Fitting a small binder to a phage protein from Spirosoma

How does a small protein hold on to a surface made of greasy helices, an exposed strand edge and scattered charges? Nonpolar side chains want cover, backbone groups want hydrogen-bond partners, and charges want water or an opposite charge, all in a single pose. That was the problem posed by our target, an HK97 gp10 family phage protein from Spirosoma, possibly just one domain of it.

Here is the target sequence: MTAALDQLDRLYALPVESIATVAVERHEDEITEFNREQLDKGLDSDGRSLGSYASRKYKGRLRPVDLLDTGAFRGSFNVDAQTGGFVVDATDSKTQKLTAKYGKAILGVSDENKPAIGEWIKDELISEIEQEL

And here is the starting binder, 92 residues long: MKKIKIDEKIAKSILEAILDKIADILEELYEDEELKEVFNKKDGRLKDEIIDLFDEYYDKFKNGEDLDYDFYKKMYKEFKELIEEFIKEARK

In silico complex, binder last:
Amino acid sequence: MTAALDQLDRLYALPVESIATVAVERHEDEITEFNREQLDKGLDSDGRSLGSYASRKYKGRLRPVDLLDTGAFRGSFNVDAQTGGFVVDATDSKTQKLTAKYGKAILGVSDENKPAIGEWIKDELISEIEQEL
Amino acid sequence: MKKIKIDEKIAKSILEAILDKIADILEELYEDEELKEVFNKKDGRLKDEIIDLFDEYYDKFKNGEDLDYDFYKKMYKEFKELIEEFIKEARK
Repeated sequence: MTAALDQLDRLYALPVESIATVAVERHEDEITEFNREQLDKGLDSDGRSLGSYASRKYKGRLRPVDLLDTGAFRGSFNVDAQTGGFVVDATDSKTQKLTAKYGKAILGVSDENKPAIGEWIKDELISEIEQEL
Repeated sequence: MKKIKIDEKIAKSILEAILDKIADILEELYEDEELKEVFNKKDGRLKDEIIDLFDEYYDKFKNGEDLDYDFYKKMYKEFKELIEEFIKEARK
């Protein structure tokens, strides 16, 4: 039998849902970094502006909300891979207050960053097809 | 917490890669001298069915249908069933 028939057998046996889970798990740090990069731009995951901090003594200028503060909130971002998707959450004690103030979309991945996630799942899928296990 | 589904923006490259891989596998199988007769059994019915399924999903991809996780699962299952039938015929 040819190598092509072996590849068909592997394609037949692929556990597609768990392949996506593995890809997300391998890239959890990159997913949380997408969230931080969105906040660096003053945007939630829907692309909406978070507004500006009230300026008091800092050069008299307002600066965009980035939720950086001490770094504790943004440093607590985590990803939980699930069948059919994933969850972005935060464990910092301010999380409930911040989501109440700015909305739950301060967590998550924007449409701009979703194609990169698709590429990671694609790469894992191709790798699984080509393995001899 | 924020739940993110594998939607069309995530699934597009996955679907394209699966279609490309299936096309590559089929092209290799069609060119195999030992397997050509399997593909031509019953006036090429299996070959025609696989090509028709490929064309159907490729058209849906090109026309921007809702490419979500359920679309991906359905496409994979349908190709899997046809490829399984082809493997069975090739091993007779």

Every structure and binding effect you will meet was predicted by computation, and none was measured in a laboratory.

In the starting model, a short binder strand paired with the target strand around Phe86 and Val88. The binder's first helix ran past target Lys114, Ile121 and Leu125, and its fourth helix lay against target Leu8 and Tyr12. A script chose changes to the binder, and each variant was compared with the best design so far, which I'll call the parent.

We began with p.Glu84Pro, in the fourth helix, where the glutamate had rested against target Tyr12. The predicted interface was about as good as the parent's, so the parent stayed. Proline made no lasting contact with the target. It usually strains a helix, but neither that nor the lost contact seemed to matter much here.

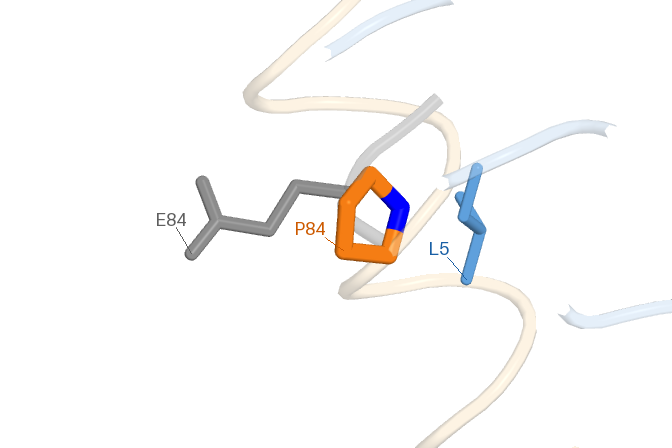
Binder p.Glu84Pro near target Leu5, with the old binder laid onto the new pose, the old side chain gray, the new one orange and target residues blue. Dashes in these pictures mark polar contacts in a single prediction; some don't hold up in repeat predictions, and the text doesn't count them.

Next came p.Phe79Leu, in the same helix, at a phenylalanine with no consistent target contact. Predicted binding increased, and this variant became the parent. Leucine did not engage the target either, but binder Lys21 gained target Leu11, binder Tyr69 gained target Val16, and binder Ile83 traded target Leu8 for Leu5. The effect was presumably indirect, through the way the binder's helices settled.

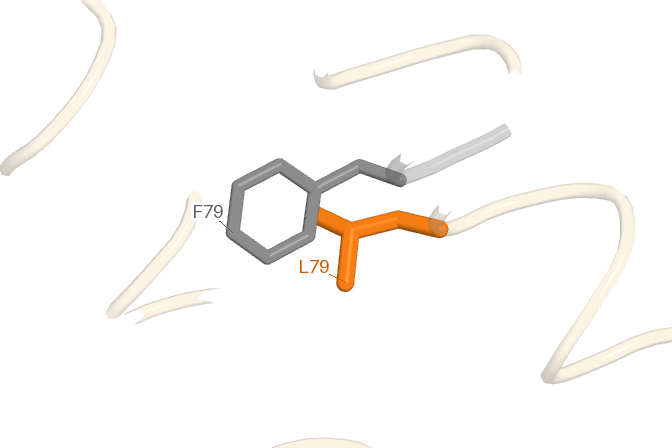
Binder p.Phe79Leu, with the old binder laid onto the new pose and no target residue close enough to draw.

Also in the fourth helix, p.Tyr76Met replaced a ring that now lay against target Leu8 and Tyr12. The change was computed to be essentially neutral and was not kept. Methionine met target Leu11 and Tyr12, suggesting that a flexible nonpolar chain could cover this patch about as well as a ring.

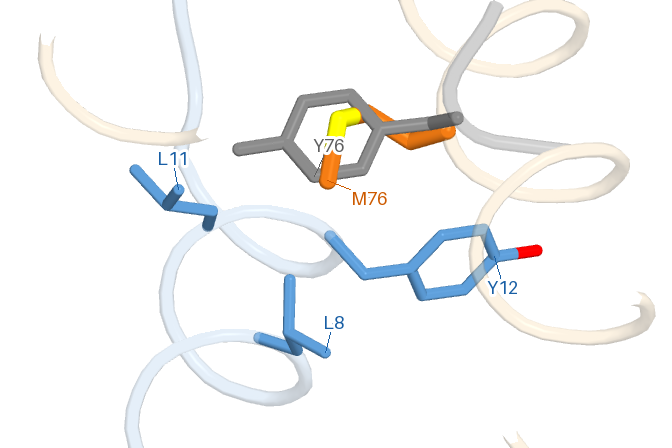
Binder p.Tyr76Met with target Leu8, Leu11 and Tyr12.

Over on the strand, p.Ile4Val shortened a residue that hydrogen-bonded backbone to backbone with target Phe86 and packed against Phe86 and Val88. The modelled association was on par with that of the parent, which remained. Valine lost the Val88 contact but kept both interactions with Phe86, and those were apparently enough.

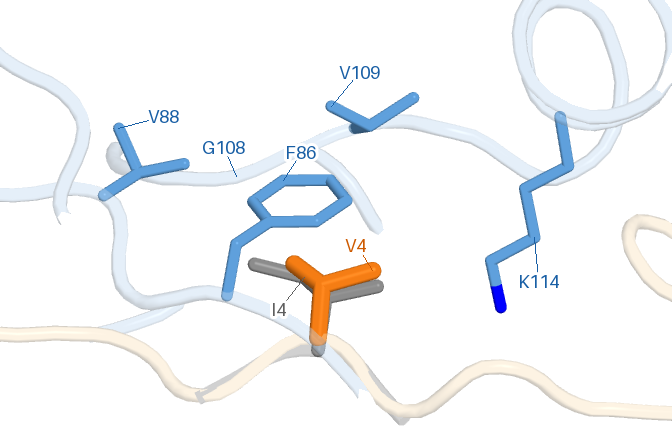
Binder p.Ile4Val with target Phe86, Val88, Gly108, Val109 and Lys114.

Then p.Tyr69Phe removed the hydroxyl from a loop residue lying on target Val16 and Glu17. The predicted hold was firmer, giving us a new parent. Phenylalanine kept both neighbours and added target Ala20, while elsewhere binder Glu34 reached target Thr2. Without a hydroxyl needing water or a partner, the ring may have sat more comfortably on this largely nonpolar spot.

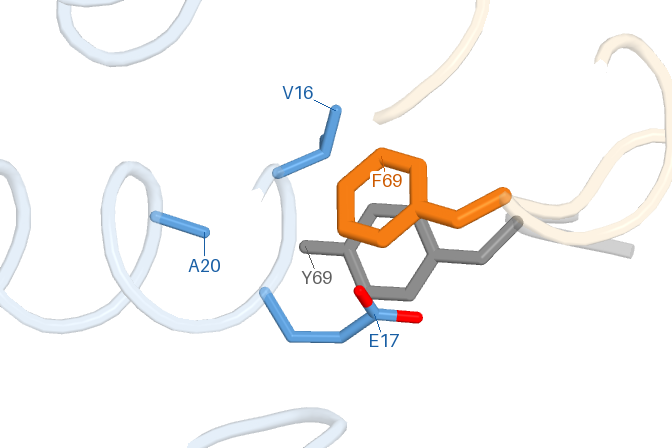
Binder p.Tyr69Phe with target Val16, Glu17 and Ala20.

The next variant combined p.Leu35Glu, at a loop residue touching target Thr2, with p.Tyr72Leu, at a fourth-helix residue touching target Val16. It was predicted to bind far worse than the parent and was dropped. The glutamate hydrogen-bonded to the backbone of target Met1, the new leucine only grazed Val16, and binder Asp32 and Glu34 let go of Thr2. Lost packing at either site could have been responsible.

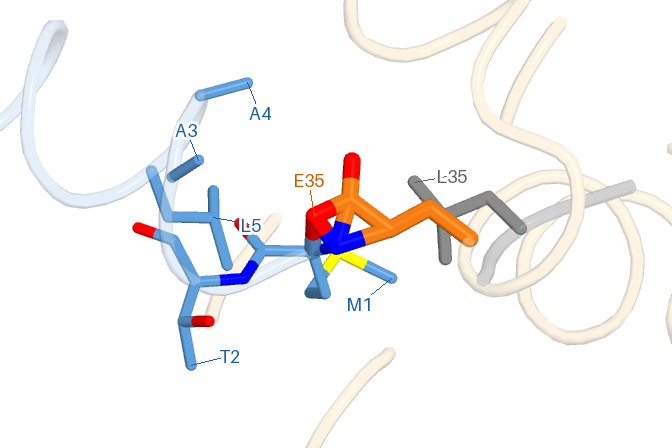
Binder p.Leu35Glu with the target's first residues, Met1 through Leu5.

Another variant paired p.Ile25Gln with p.Phe69Lys. The isoleucine, in the first helix, had nestled among target Ala4, Gln7 and Leu8, and the phenylalanine had covered target Val16, Glu17 and Ala20. The computed interface was far poorer, and the parent stood. No reliable pose emerged, so there were no new contacts to read. Putting polar groups on two greasy patches was a plausible cause, though we could not divide the blame.

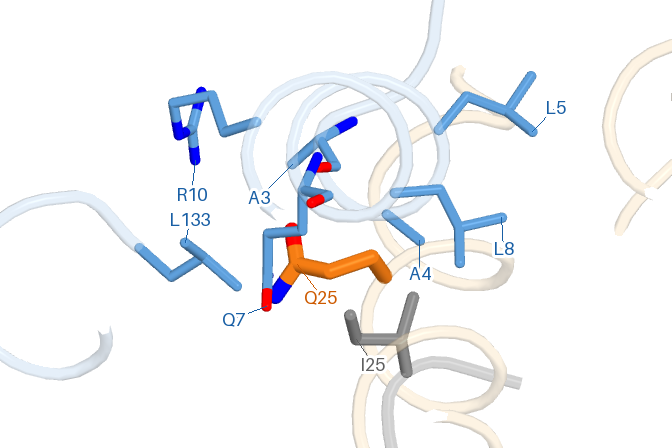
Binder p.Ile25Gln near target Ala4, Gln7 and Leu8, with the variant laid onto the earlier design's pose.

The change p.Ile4Val then returned on the current parent, where the isoleucine still touched target Phe86 and Val88. Predicted binding was essentially unchanged, and isoleucine stayed. Valine again kept the backbone bond and packing with Phe86, so the extra methyl group looked dispensable in both backgrounds.

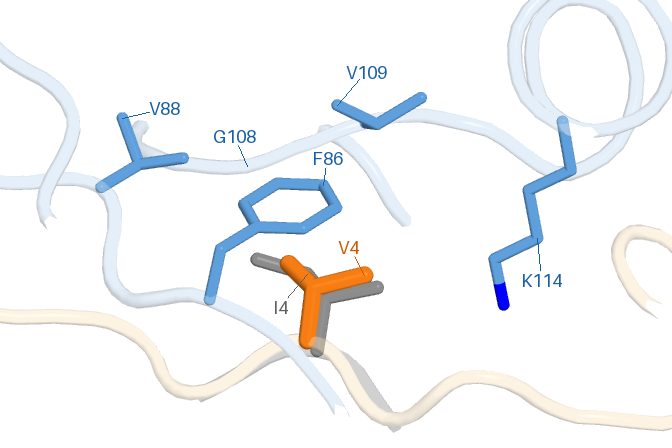
Binder p.Ile4Val on this parent, with target Phe86, Val88, Gly108, Val109 and Lys114.

With p.Leu35Ser, the loop leucine that touched target Thr2 was changed alone. This was computed to be unfavorable and was set aside. Serine just brushed target Met1, binder Leu29 lost target Leu5, and binder Asp32 lost Thr2. Those same losses had accompanied glutamate here, hinting that the leucine's nonpolar bulk helped seat this corner of the binder.

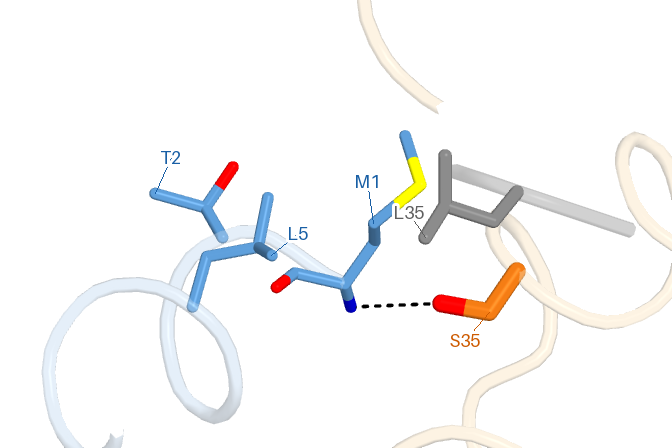
Binder p.Leu35Ser with target Met1, Thr2 and Leu5.

In the first helix, p.Ala17Tyr put a large ring where a methyl group had touched target Lys122. The modelled association was strongly disfavored relative to the parent, which we kept. Tyrosine reached target Ile126 and Ile129 and hydrogen-bonded to Glu130. But back at the strand, binder Lys2 lost its backbone bond to target Val88. The added bulk probably pushed the binder out of its seat.

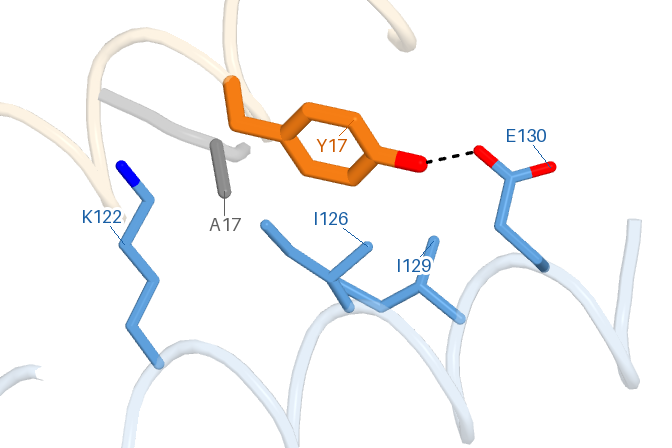
Binder p.Ala17Tyr with target Lys122, Ile126, Ile129 and Glu130.

Now consider p.Asp7Asn, in the loop after the strand. The aspartate had formed a salt bridge with target Lys114 while sitting near the like charge of target Asp111. The predicted hold became much looser, and the change was discarded. Asparagine found no stable contact, and the strand bond to target Val88 went too. Since the two side chains are nearly the same size, the attraction to Lys114 probably outweighed any repulsion from Asp111.

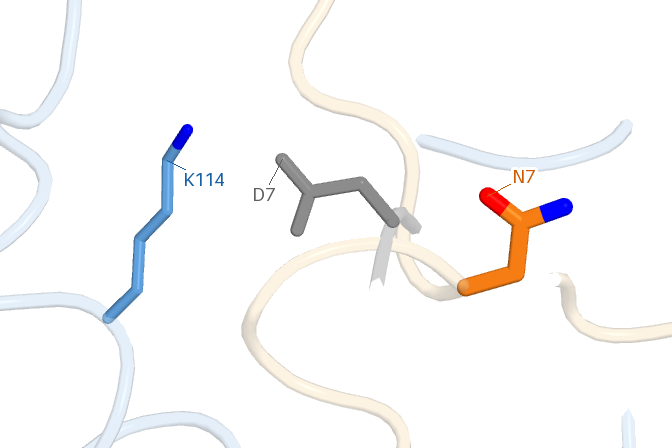
Binder p.Asp7Asn with target Lys114.

With p.Ala17Lys we revisited the alanine beside target Lys122. This variant was expected to bind far worse, so alanine remained. Lysine touched target Ile126 and formed a salt bridge with Glu130, but the pose shifted, and binder Lys2 paired with target Phe86 instead of Val88. Tyrosine and lysine differ greatly in chemistry, which made size the likelier shared problem.

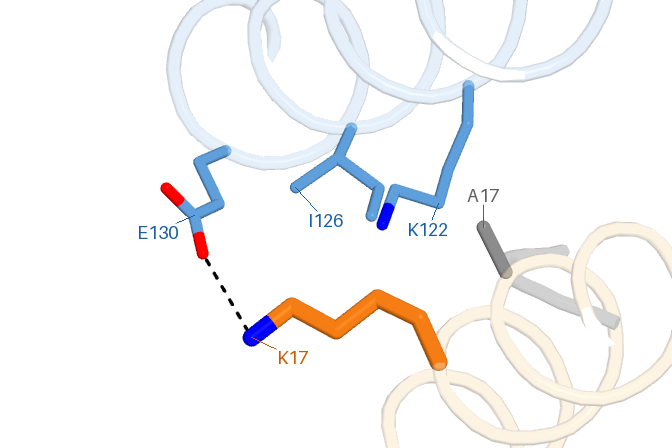
Binder p.Ala17Lys with target Lys122, Ile126 and Glu130.

Then p.Lys3Phe and p.Ile14Val arrived together. The strand lysine had lain on target Val87, and the first-helix isoleucine on target Ile121 and Lys122. The predicted interface improved, and this variant became the parent. Phenylalanine spread over target Gly85, Phe86 and Val87, while valine kept the old contacts and added target Gly118. Binder Phe69 also reached target Ile121. Broader cover of the strand or a closer approach of the helix could explain the gain, but neither change was tried alone.

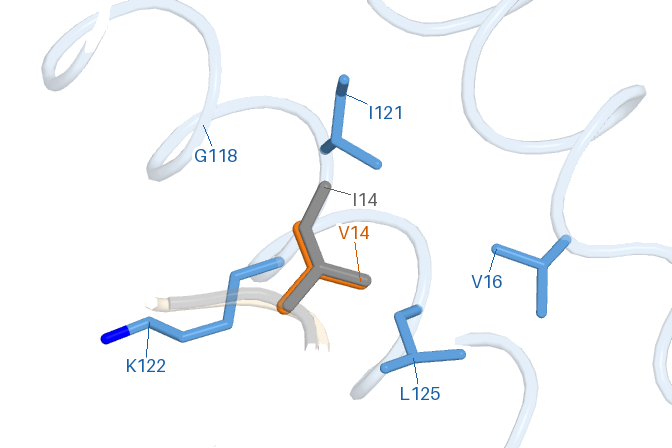
Binder p.Ile14Val with target Val16, Gly118, Ile121, Lys122 and Leu125.

Early in the first helix, p.Lys9Tyr replaced a lysine that lay against target Lys114 and made a salt bridge with target Asp111. Predicted binding fell sharply, and the parent was retained. Tyrosine touched only Lys114, and the strand again lost its bond to target Val88. The missing charge pair may have been helping to position that end of the binder.

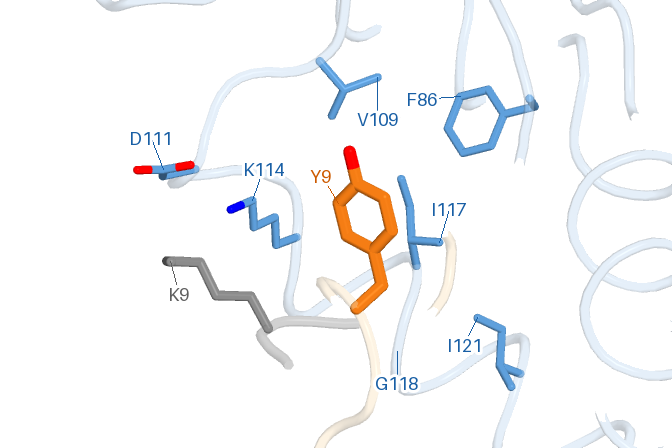
Binder p.Lys9Tyr with nearby target residues including Asp111, Lys114 and Ile117.

The following variant carried p.Leu29Ala and p.Tyr76Ile. The first-helix leucine had touched target Ala4 and Leu5. The tyrosine had touched target Leu8, Asp9 and Tyr12, with a hydrogen bond to Asp9. Together they had no clear computed effect and were not adopted. Alanine scarcely reached Ala4, while isoleucine packed against target Leu8, Leu11 and Tyr12. As with methionine, position 76 seemed to manage without a ring, although the two changes could have offset each other.

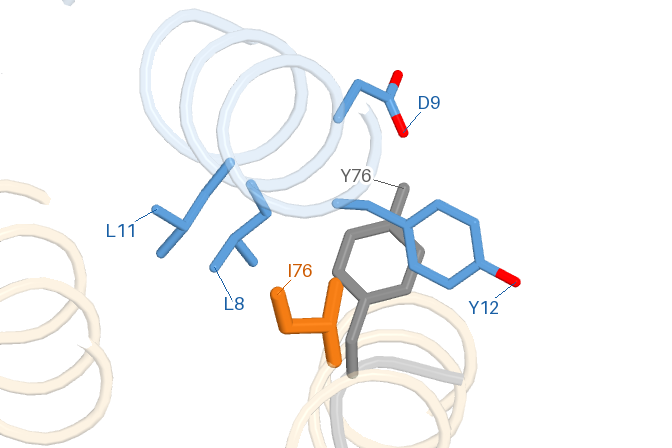
Binder p.Tyr76Ile with target Leu8, Asp9, Leu11 and Tyr12.

Next, p.Ile4Leu came with p.Glu34Thr. The isoleucine had been backbone-bonded to target Phe86 and packed against Phe86, Val88 and Gly108, while the loop glutamate had touched target Thr2. The modelled association was disfavored, and the parent stayed. Leucine lost the backbone bond and only skimmed target Gly84, and threonine hardly met Thr2. Isoleucine and valine branch next to the backbone, which suits a strand, and leucine does not. That could explain the result, but the threonine might also have contributed.

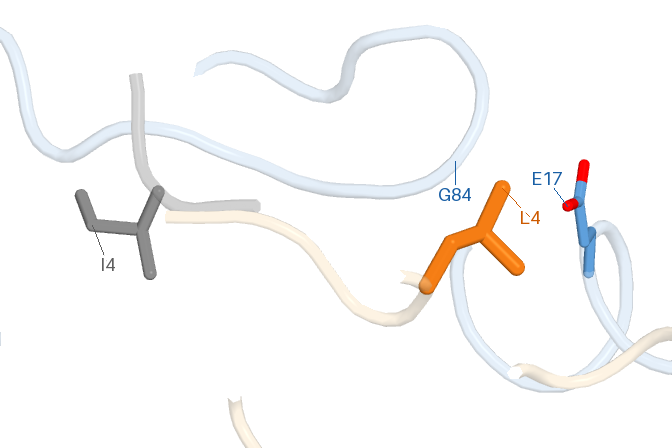
Binder p.Ile4Leu near target Glu17 and Gly84, with the old binder laid onto the new pose.

In the fourth helix, p.Tyr72Ile replaced a ring that by now only lightly touched target Leu11, Tyr12, Leu14 and Val16. The predicted hold was much looser, so tyrosine was kept. Isoleucine had no persistent target contact, and binder Phe69 lost target Ile121. Such faint contacts did not explain so large a drop. The ring may have braced its neighbours, which would also fit the earlier variant with leucine here.

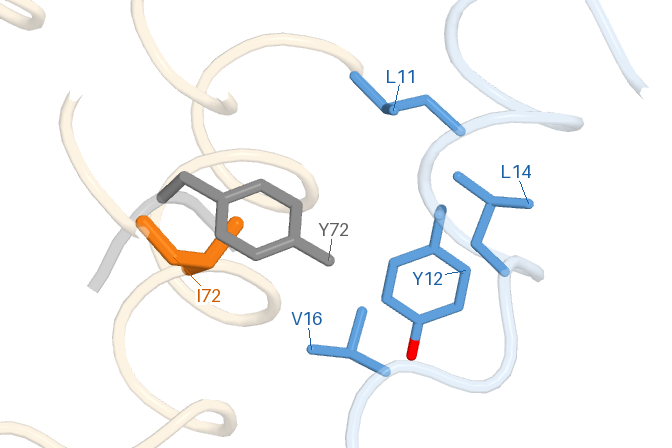
Binder p.Tyr72Ile with target Leu11, Tyr12, Leu14 and Val16.

With p.Lys9Met we returned to the lysine that bridged to target Asp111 and leaned on Lys114. It was predicted to bind far worse than the parent and was rejected. Methionine packed against target Phe86, Lys114 and Ile117, yet the salt bridge and the strand bond to Val88 were gone. A chain of similar shape had fared as poorly as tyrosine, pointing to the positive charge as what mattered.

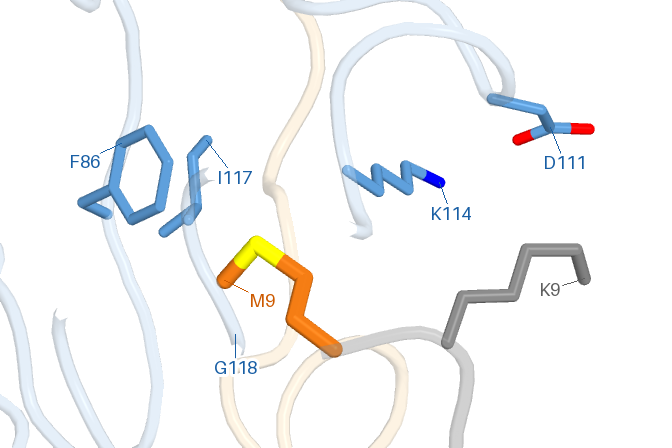
Binder p.Lys9Met with target Phe86, Asp111, Lys114, Ile117 and Gly118.

At the binder's amino terminus, p.Met1Pro replaced a residue resting on target Val87 and Asp89. The computed interface was about equal to the parent's, and methionine stayed. Proline kept only the Asp89 contact, so this terminal side chain probably contributed little.

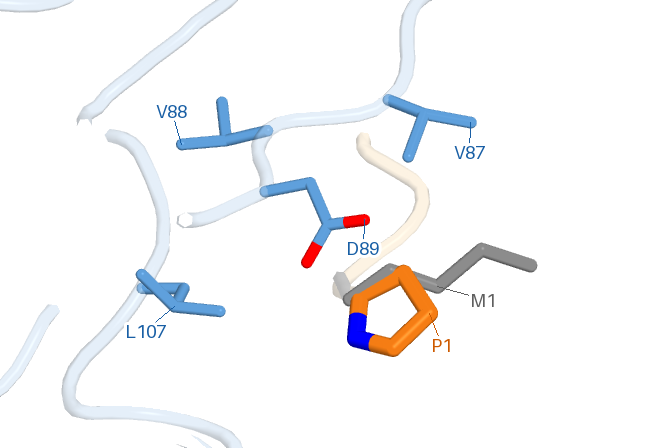
Binder p.Met1Pro with target Val87, Val88, Asp89 and Leu107.

The best design overall therefore carried p.Phe79Leu, p.Tyr69Phe, p.Lys3Phe and p.Ile14Val. It was predicted to bind far better than the starting binder, with a confidently modelled interface.

Here is its sequence: MKFIKIDEKIAKSVLEAILDKIADILEELYEDEELKEVFNKKDGRLKDEIIDLFDEYYDKFKNGEDLDFDFYKKMYKELKELIEEFIKEARK

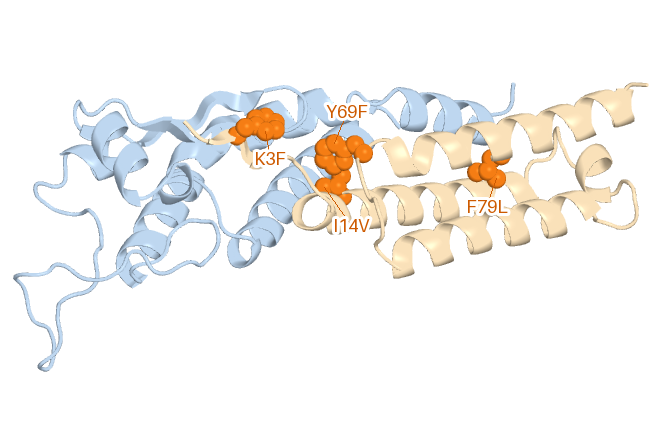
The whole final complex, with the target pale blue, the binder pale orange and the side chains that differ from the start as orange spheres.

So what did this target want? The predictions favored an intact strand pairing, with binder Lys2, Ile4 and Ile6 backbone-bonded to target Val88, Phe86 and Gly84, and with isoleucine or valine at position 4. Beside it they favored complementary charges, binder Asp7 for target Lys114 and binder Lys9 for target Asp111. Along the first helix they favored a small residue at 17 and, as a pair, valine at 14 with phenylalanine at strand position 3.

Around the target's early helices, the predictions favored nonpolar cover, with Phe69 over target Val16 and Ala20, Leu35 by target Thr2 and, less certainly, Ile25 by target Leu8. They also preferred Tyr72 and Leu79, probably for supporting roles, while positions 1, 76 and 84 tolerated the changes tried.

They argued against neutralizing either charged anchor, enlarging position 17, removing the ring at 72 or putting polar groups in place of that nonpolar cover. In these models, new local contacts did not make up for a disturbed strand pairing.